The binder covered a patch of a DUF2283 domain-containing protein made of two helical stretches rich in charged side chains, with adjoining loops and strands that exposed proline, leucine and isoleucine. It was an antibody Fv, with a heavy and a light variable domain.

Target sequence: MGLKTLLELLKGLIYSLERRCGIKLPREVTEVYLDEDHDLLFIRFSEPVRQEVGEPLPTRTPVTLFTEEGSGKITALEIIGISDLLEELFEEKLSRRL

Starting design: VH: QVQLVESGGGVVQPGRSLRLSCAASGFTFSSYQMHWVRQAPGKGLEWVAVIFVNPDFKYSVDSVKGRFTISRDNSKNTLFLQMNSLRAEDTAVYYCAKTGYDPFEFKYDMVWGQGTTVTVSS VL: QSVLTQPPSVSAAPGQKVTISCSGSSSITGGSFISWYQQLPGTAPKLLIYDDDKRASGIPDRFSGSKSGTSTTLGITGLQTGDEADYYCGTWIYSEKKMVFGGGTKLTVL

All structures and effects on binding were computed rather than measured, and each outcome reflected how a predicted interface was judged. Residues are numbered sequentially along each chain, not by an antibody scheme.

## Trial 1: heavy-chain Q33N

Heavy-chain Q33N was predicted to give a far tighter binder than the starting design. In CDR-H1, both glutamine and asparagine hydrogen-bonded to the backbone of target Arg20. The shorter amide may have made that bond with less loss of flexibility, but the contacts alone did not explain so large a gain. This variant became the working design.

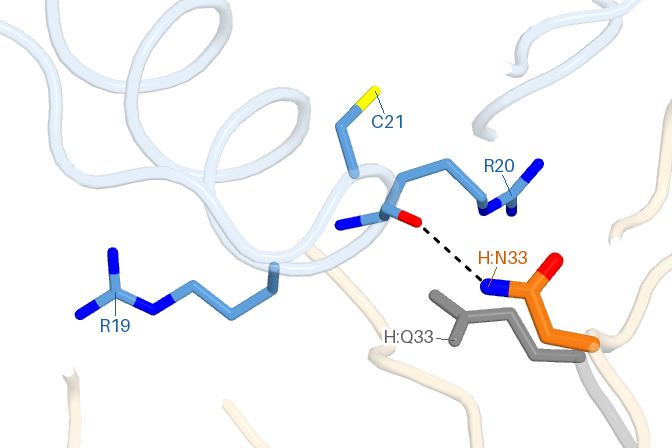
Heavy-chain Q33N beside target Arg19, Arg20 and Cys21, with the old side chain gray, the new one orange and target residues blue. Throughout, dashed lines are the polar contacts of just the one model drawn; the description keeps to bonds found in a majority of the models.

## Trial 2: heavy-chain F57Y

Heavy-chain F57Y weakened predicted affinity and was dropped. Phe57, in CDR-H2, lay against target Pro56, Leu57 and Pro58, whereas tyrosine kept only Pro58. Its hydroxyl probably suited this nonpolar stretch poorly.

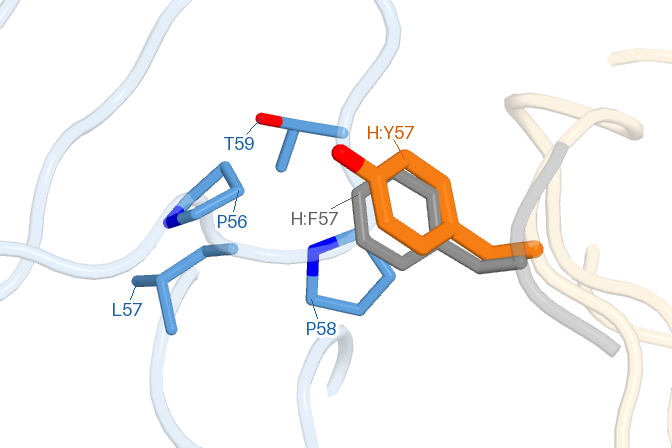
Heavy-chain F57Y beside target Pro56 through Thr59.

## Trial 3: heavy-chain N54Y

Following heavy-chain N54Y, the target was expected to be bound worse than by the working design. Both side chains touched target Thr59 and Arg60 from CDR-H2, but only asparagine hydrogen-bonded to the Thr59 backbone. The ring apparently could not compensate for that bond, and Asn54 stayed.

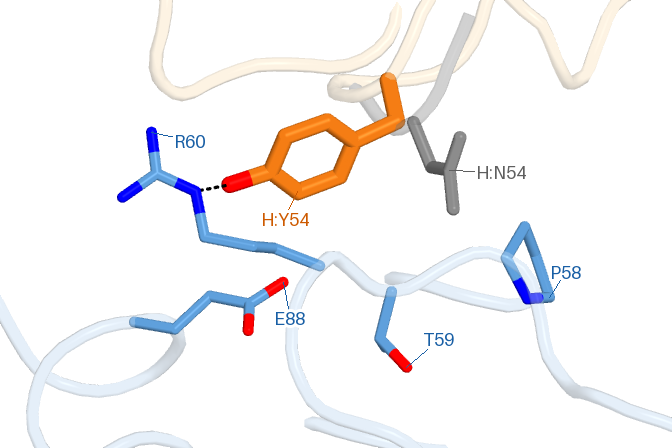
Heavy-chain N54Y near target Pro58, Thr59, Arg60 and Glu88.

## Trial 4: heavy-chain F57M

On its own, heavy-chain F57M appeared to strongly disfavor modelled binding and was discarded. The variant could not be placed reliably, leaving its contacts unknown. Flexible methionine may have been a poor substitute for a flat ring against target Pro56, Leu57 and Pro58.

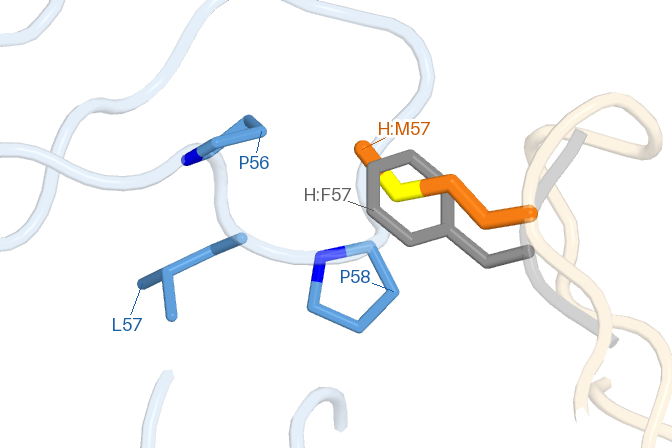
Heavy-chain F57M with target Pro56, Leu57 and Pro58.

## Trial 5: heavy-chain F52V

Heavy-chain F52V was predicted to make a far looser binder, so Phe52 remained. This CDR-H2 ring had rested on target Pro58, a common pairing of aromatic and proline rings. Valine was perhaps too short to reach, although its modelled position was too uncertain to tell.

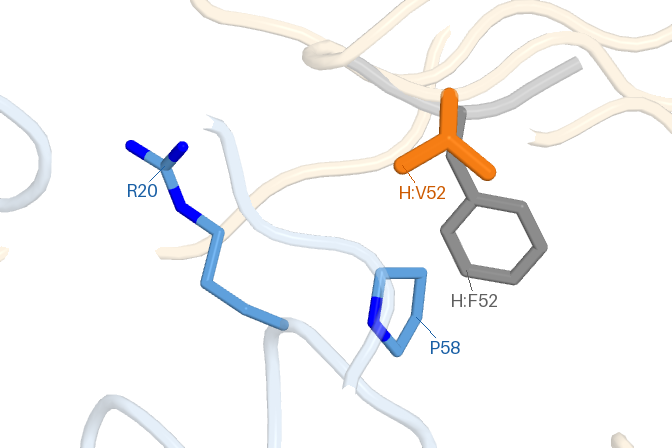
Heavy-chain F52V near target Arg20 and Pro58.

## Trial 6: heavy-chain V53W + light-chain Y94F

Heavy-chain V53W + light-chain Y94F improved predicted affinity, and both edits entered the working design. In CDR-H2, Val53 had touched only target Arg20. Tryptophan spread across Arg20, Pro58, Thr59 and Arg60, hydrogen-bonding to Glu88 and, through its backbone, to Arg60.

In CDR-L3, Phe94 gave up tyrosine's hydrogen bond to target Glu55 but still nestled among Ile23, Glu55, Leu57 and Leu65. Elsewhere, heavy-chain Tyr32 lost contact with target Glu92. This trial alone could not divide the credit between the edits.

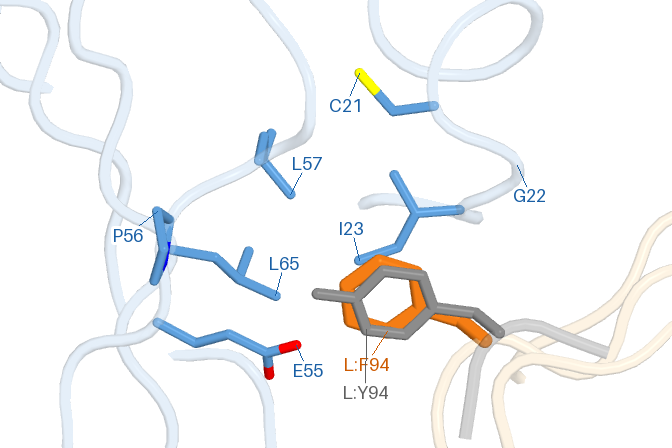
Light-chain Y94F among target residues including Ile23, Glu55, Leu57 and Leu65.

## Trial 7: heavy-chain W53V

After heavy-chain W53V, the target was expected to be held less well. Valine only grazed the five target residues that tryptophan had engaged, and heavy-chain Phe106 lost target Tyr15. Because light-chain Phe94 was unchanged, this reversal isolated a benefit of Trp53, plausibly from its broad indole ring. Trp53 was kept.

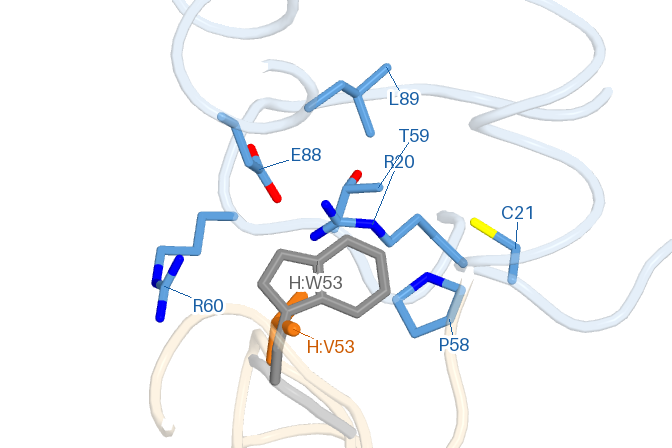
Heavy-chain W53V among target residues including Arg20, Pro58, Arg60 and Glu88.

## Trial 8: heavy-chain F52Y + Y101H

Taken together, heavy-chain F52Y + Y101H appeared to strongly disfavor computed binding, and neither was kept. Tyr52 retained target Pro58, reached Cys21 and hydrogen-bonded to its backbone. In CDR-H3, Tyr101 had covered target Tyr15 and Ser16, while histidine lay against Arg19 and Arg20, hydrogen-bonding to the latter. Burying a hydroxyl or uncovering part of the helix may have cost more than the new bonds returned.

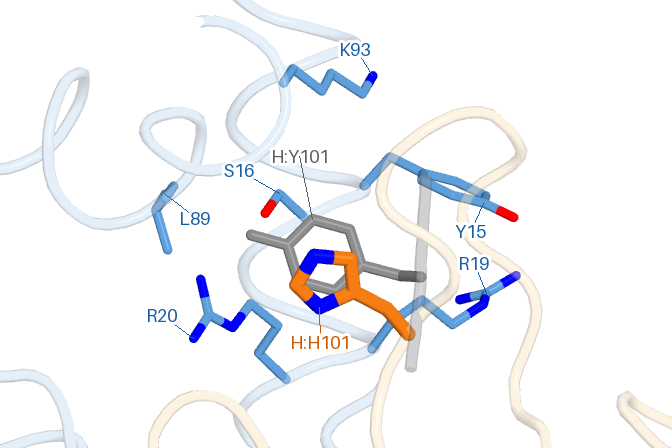
Heavy-chain Y101H near target residues including Tyr15, Ser16, Arg19 and Arg20.

## Trial 9: heavy-chain N54W + light-chain K97H

Heavy-chain N54W + light-chain K97H gave a much looser binder in the prediction and was set aside. Tryptophan still touched target Thr59 and Arg60 but, like tyrosine earlier, lacked the bond to the Thr59 backbone. In CDR-L3, histidine replaced lysine's salt bridge to target Glu55 with a hydrogen bond. Heavy-chain Trp53 also lost its backbone bond to target Arg60, and heavy-chain Phe57 left target Pro56. Either edit could have contributed.

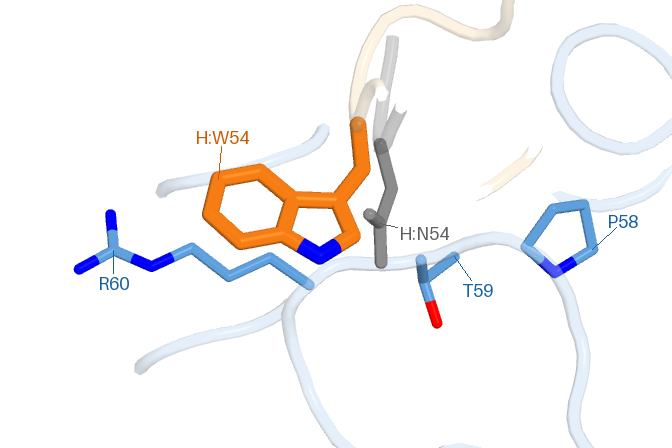
Heavy-chain N54W beside target Pro58, Thr59 and Arg60.

## Trial 10: light-chain F94V

Light-chain F94V sharply weakened predicted affinity and was dropped. Phenylalanine had sat against target Ile23, Glu55, Leu57 and Leu65. Valine probably underfilled this largely hydrophobic site, though there was no dependable structure to confirm it.

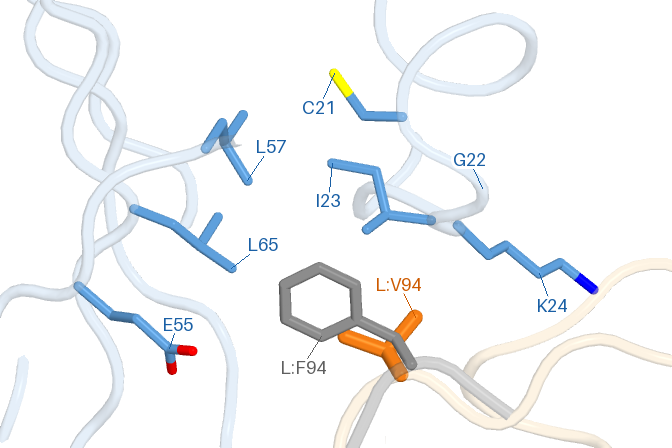
Light-chain F94V with target residues including Ile23, Glu55, Leu57 and Leu65.

## Trial 11: heavy-chain W53V + F57Y

Following heavy-chain W53V + F57Y, the target was expected to be bound far worse, leaving the working design unchanged. Val53 retained only target Arg20, and Tyr57 only target Pro58. Heavy-chain Thr28 and Tyr32 picked up contacts with target Glu92, while heavy-chain Phe106 lost target Tyr15. Each edit had been unfavorable alone, and their costs seemed to accumulate.

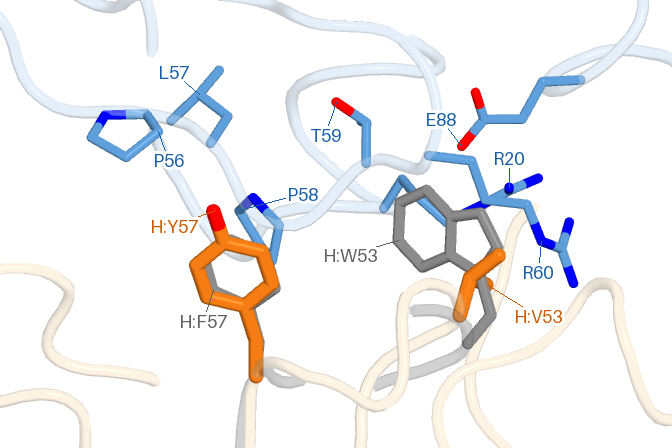
Heavy-chain W53V + F57Y with target Arg20, Pro56 through Arg60, and Glu88.

## Trial 12: heavy-chain Y32D

By itself, heavy-chain Y32D appeared to favor modelled binding, and it joined the working design. Neither residue at this CDR-H1 position touched the target consistently, although heavy-chain Trp53 gained contact with target Cys21. Direct contacts therefore offered no explanation. A small loop adjustment or longer-range attraction to the target's basic residues was possible.

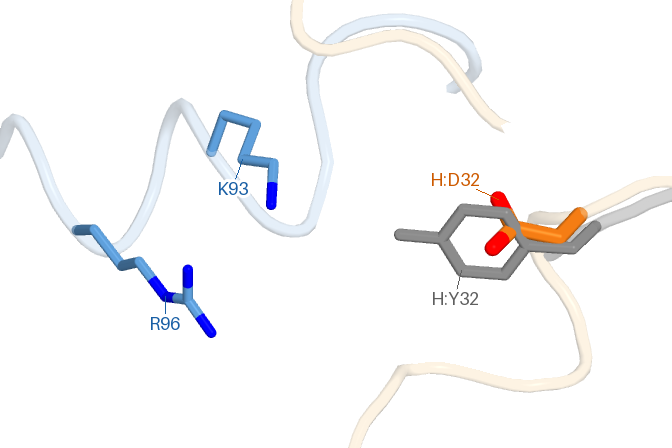
Heavy-chain Y32D with target Lys93 and Arg96.

## Trial 13: light-chain S32D

Light-chain S32D was predicted to make the binder neither appreciably tighter nor looser, and was not adopted. In CDR-L1, serine and aspartate alike only brushed target Lys24. The added charge formed no salt bridge, which may explain why it mattered little.

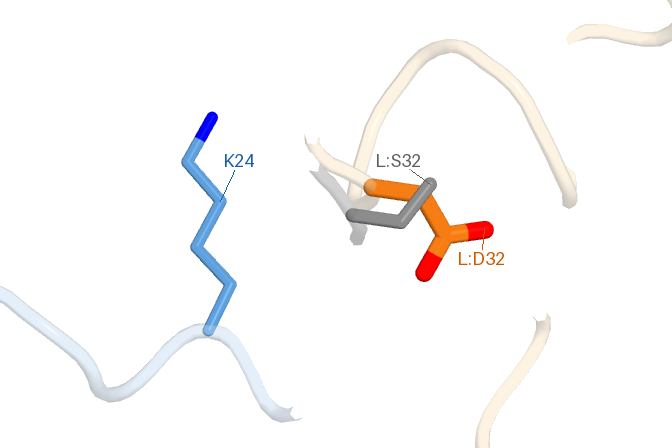
Light-chain S32D near target Lys24.

## Trial 14: heavy-chain F57T

Heavy-chain F57T lowered computed affinity, so Phe57 stayed. Threonine kept target Pro58 but lost Pro56 and Leu57. Heavy-chain Asn54 left target Thr59 to bond with the Pro58 backbone, and heavy-chain Trp53 lost target Cys21. New hydrogen bonds from heavy-chain Ser31 to target Glu91 and heavy-chain Tyr101 to target Arg20 apparently did not repay the lost packing.

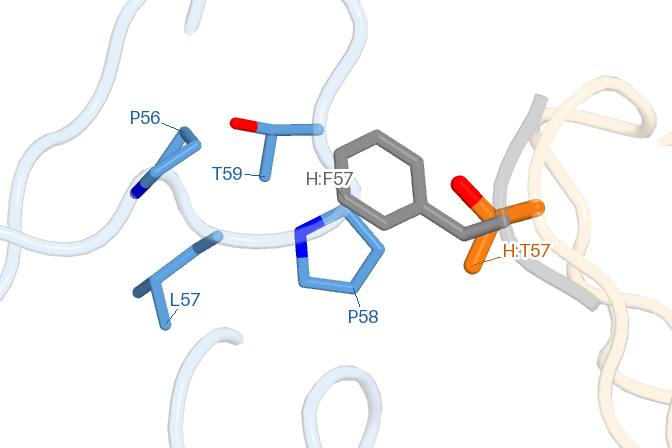
Heavy-chain F57T beside target Pro56 through Thr59.

## Trial 15: light-chain F33Y

After light-chain F33Y, the target was expected to be bound about as well as by the working design, which kept Phe33. That CDR-L1 ring touched target Glu18, Arg19 and Lys24. Tyrosine added hydrogen bonds to Glu18 and Arg27 but left Arg19, and heavy-chain Phe106 lost target Tyr15. Gains and losses seemed to cancel.

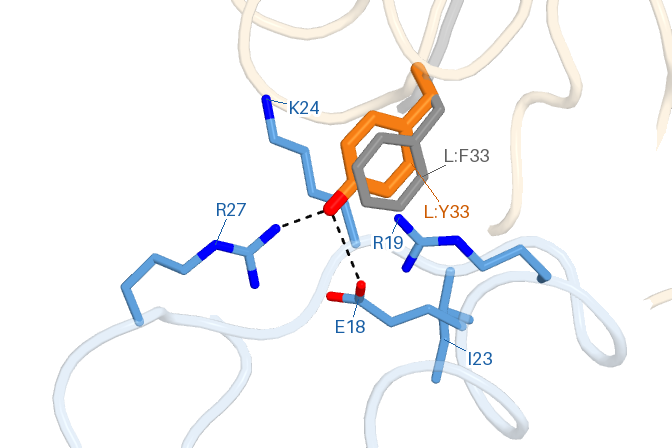
Light-chain F33Y among target Glu18, Arg19, Ile23, Lys24 and Arg27.

## Trial 16: heavy-chain F52I + F104Y

As a pair, heavy-chain F52I + F104Y appeared to strongly disfavor predicted binding and was discarded. Ile52 kept target Pro58 but lost Cys21. In CDR-H3, Tyr104 preserved phenylalanine's contacts with target Phe90, Lys93, Leu94 and Arg97, adding a hydrogen bond to the Phe90 backbone.

Heavy-chain Asn33 lost its bond to target Arg20, and heavy-chain Trp53 traded packing against target Cys21 and Pro58 for Glu88. Light-chain Ser32 and Asp52 gained polar contacts with target Lys24. The earlier valine result made losing the Phe52 ring a plausible cause, but neither edit was tested alone.

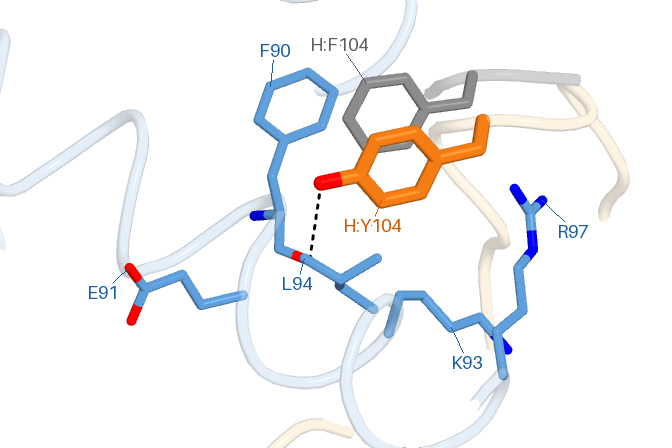
Heavy-chain F104Y near target Phe90, Glu91, Lys93, Leu94 and Arg97.

## What the target asked of a binder

The best design combined heavy-chain Y32D + Q33N + V53W with light-chain Y94F and was predicted to bind far better than the start.

Final design: VH: QVQLVESGGGVVQPGRSLRLSCAASGFTFSSDNMHWVRQAPGKGLEWVAVIFWNPDFKYSVDSVKGRFTISRDNSKNTLFLQMNSLRAEDTAVYYCAKTGYDPFEFKYDMVWGQGTTVTVSS VL: QSVLTQPPSVSAAPGQKVTISCSGSSSITGGSFISWYQQLPGTAPKLLIYDDDKRASGIPDRFSGSKSGTSTTLGITGLQTGDEADYYCGTWIFSEKKMVFGGGTKLTVL

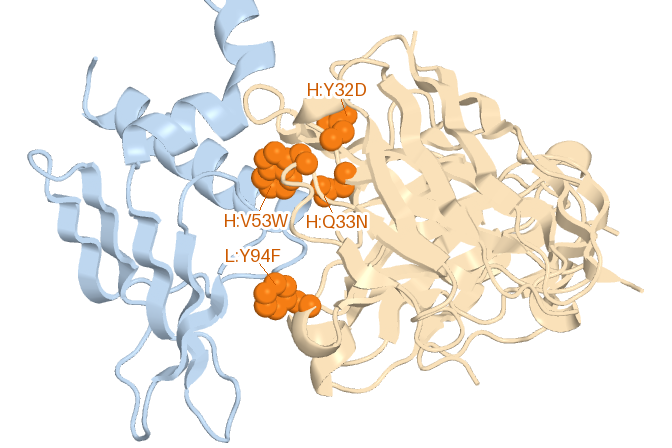
The final complex, with the target pale blue, the binder pale orange and side chains differing from the start as orange spheres.

The predictions favored aromatic heavy-chain Phe52, Trp53 and Phe57 around target Pro58, and a ring at light-chain position 94 against target Ile23, Leu57 and Leu65. They preferred short amides, heavy-chain Asn33 and Asn54, for bonding to the target backbone, and aspartate over tyrosine at heavy-chain position 32. Heavy-chain Tyr101, Phe104 and Phe106 covered the helices, while salt bridges included light-chain Asp51 with target Arg19 and light-chain Lys97 with target Glu55, although none of these was tested singly.

The predictions argued against replacing the central rings with aliphatic side chains, adding a hydroxyl to heavy-chain Phe57, or putting a bulky ring at heavy-chain position 54. Extra hydrogen bonds generally brought no predicted benefit when they came at the expense of existing packing.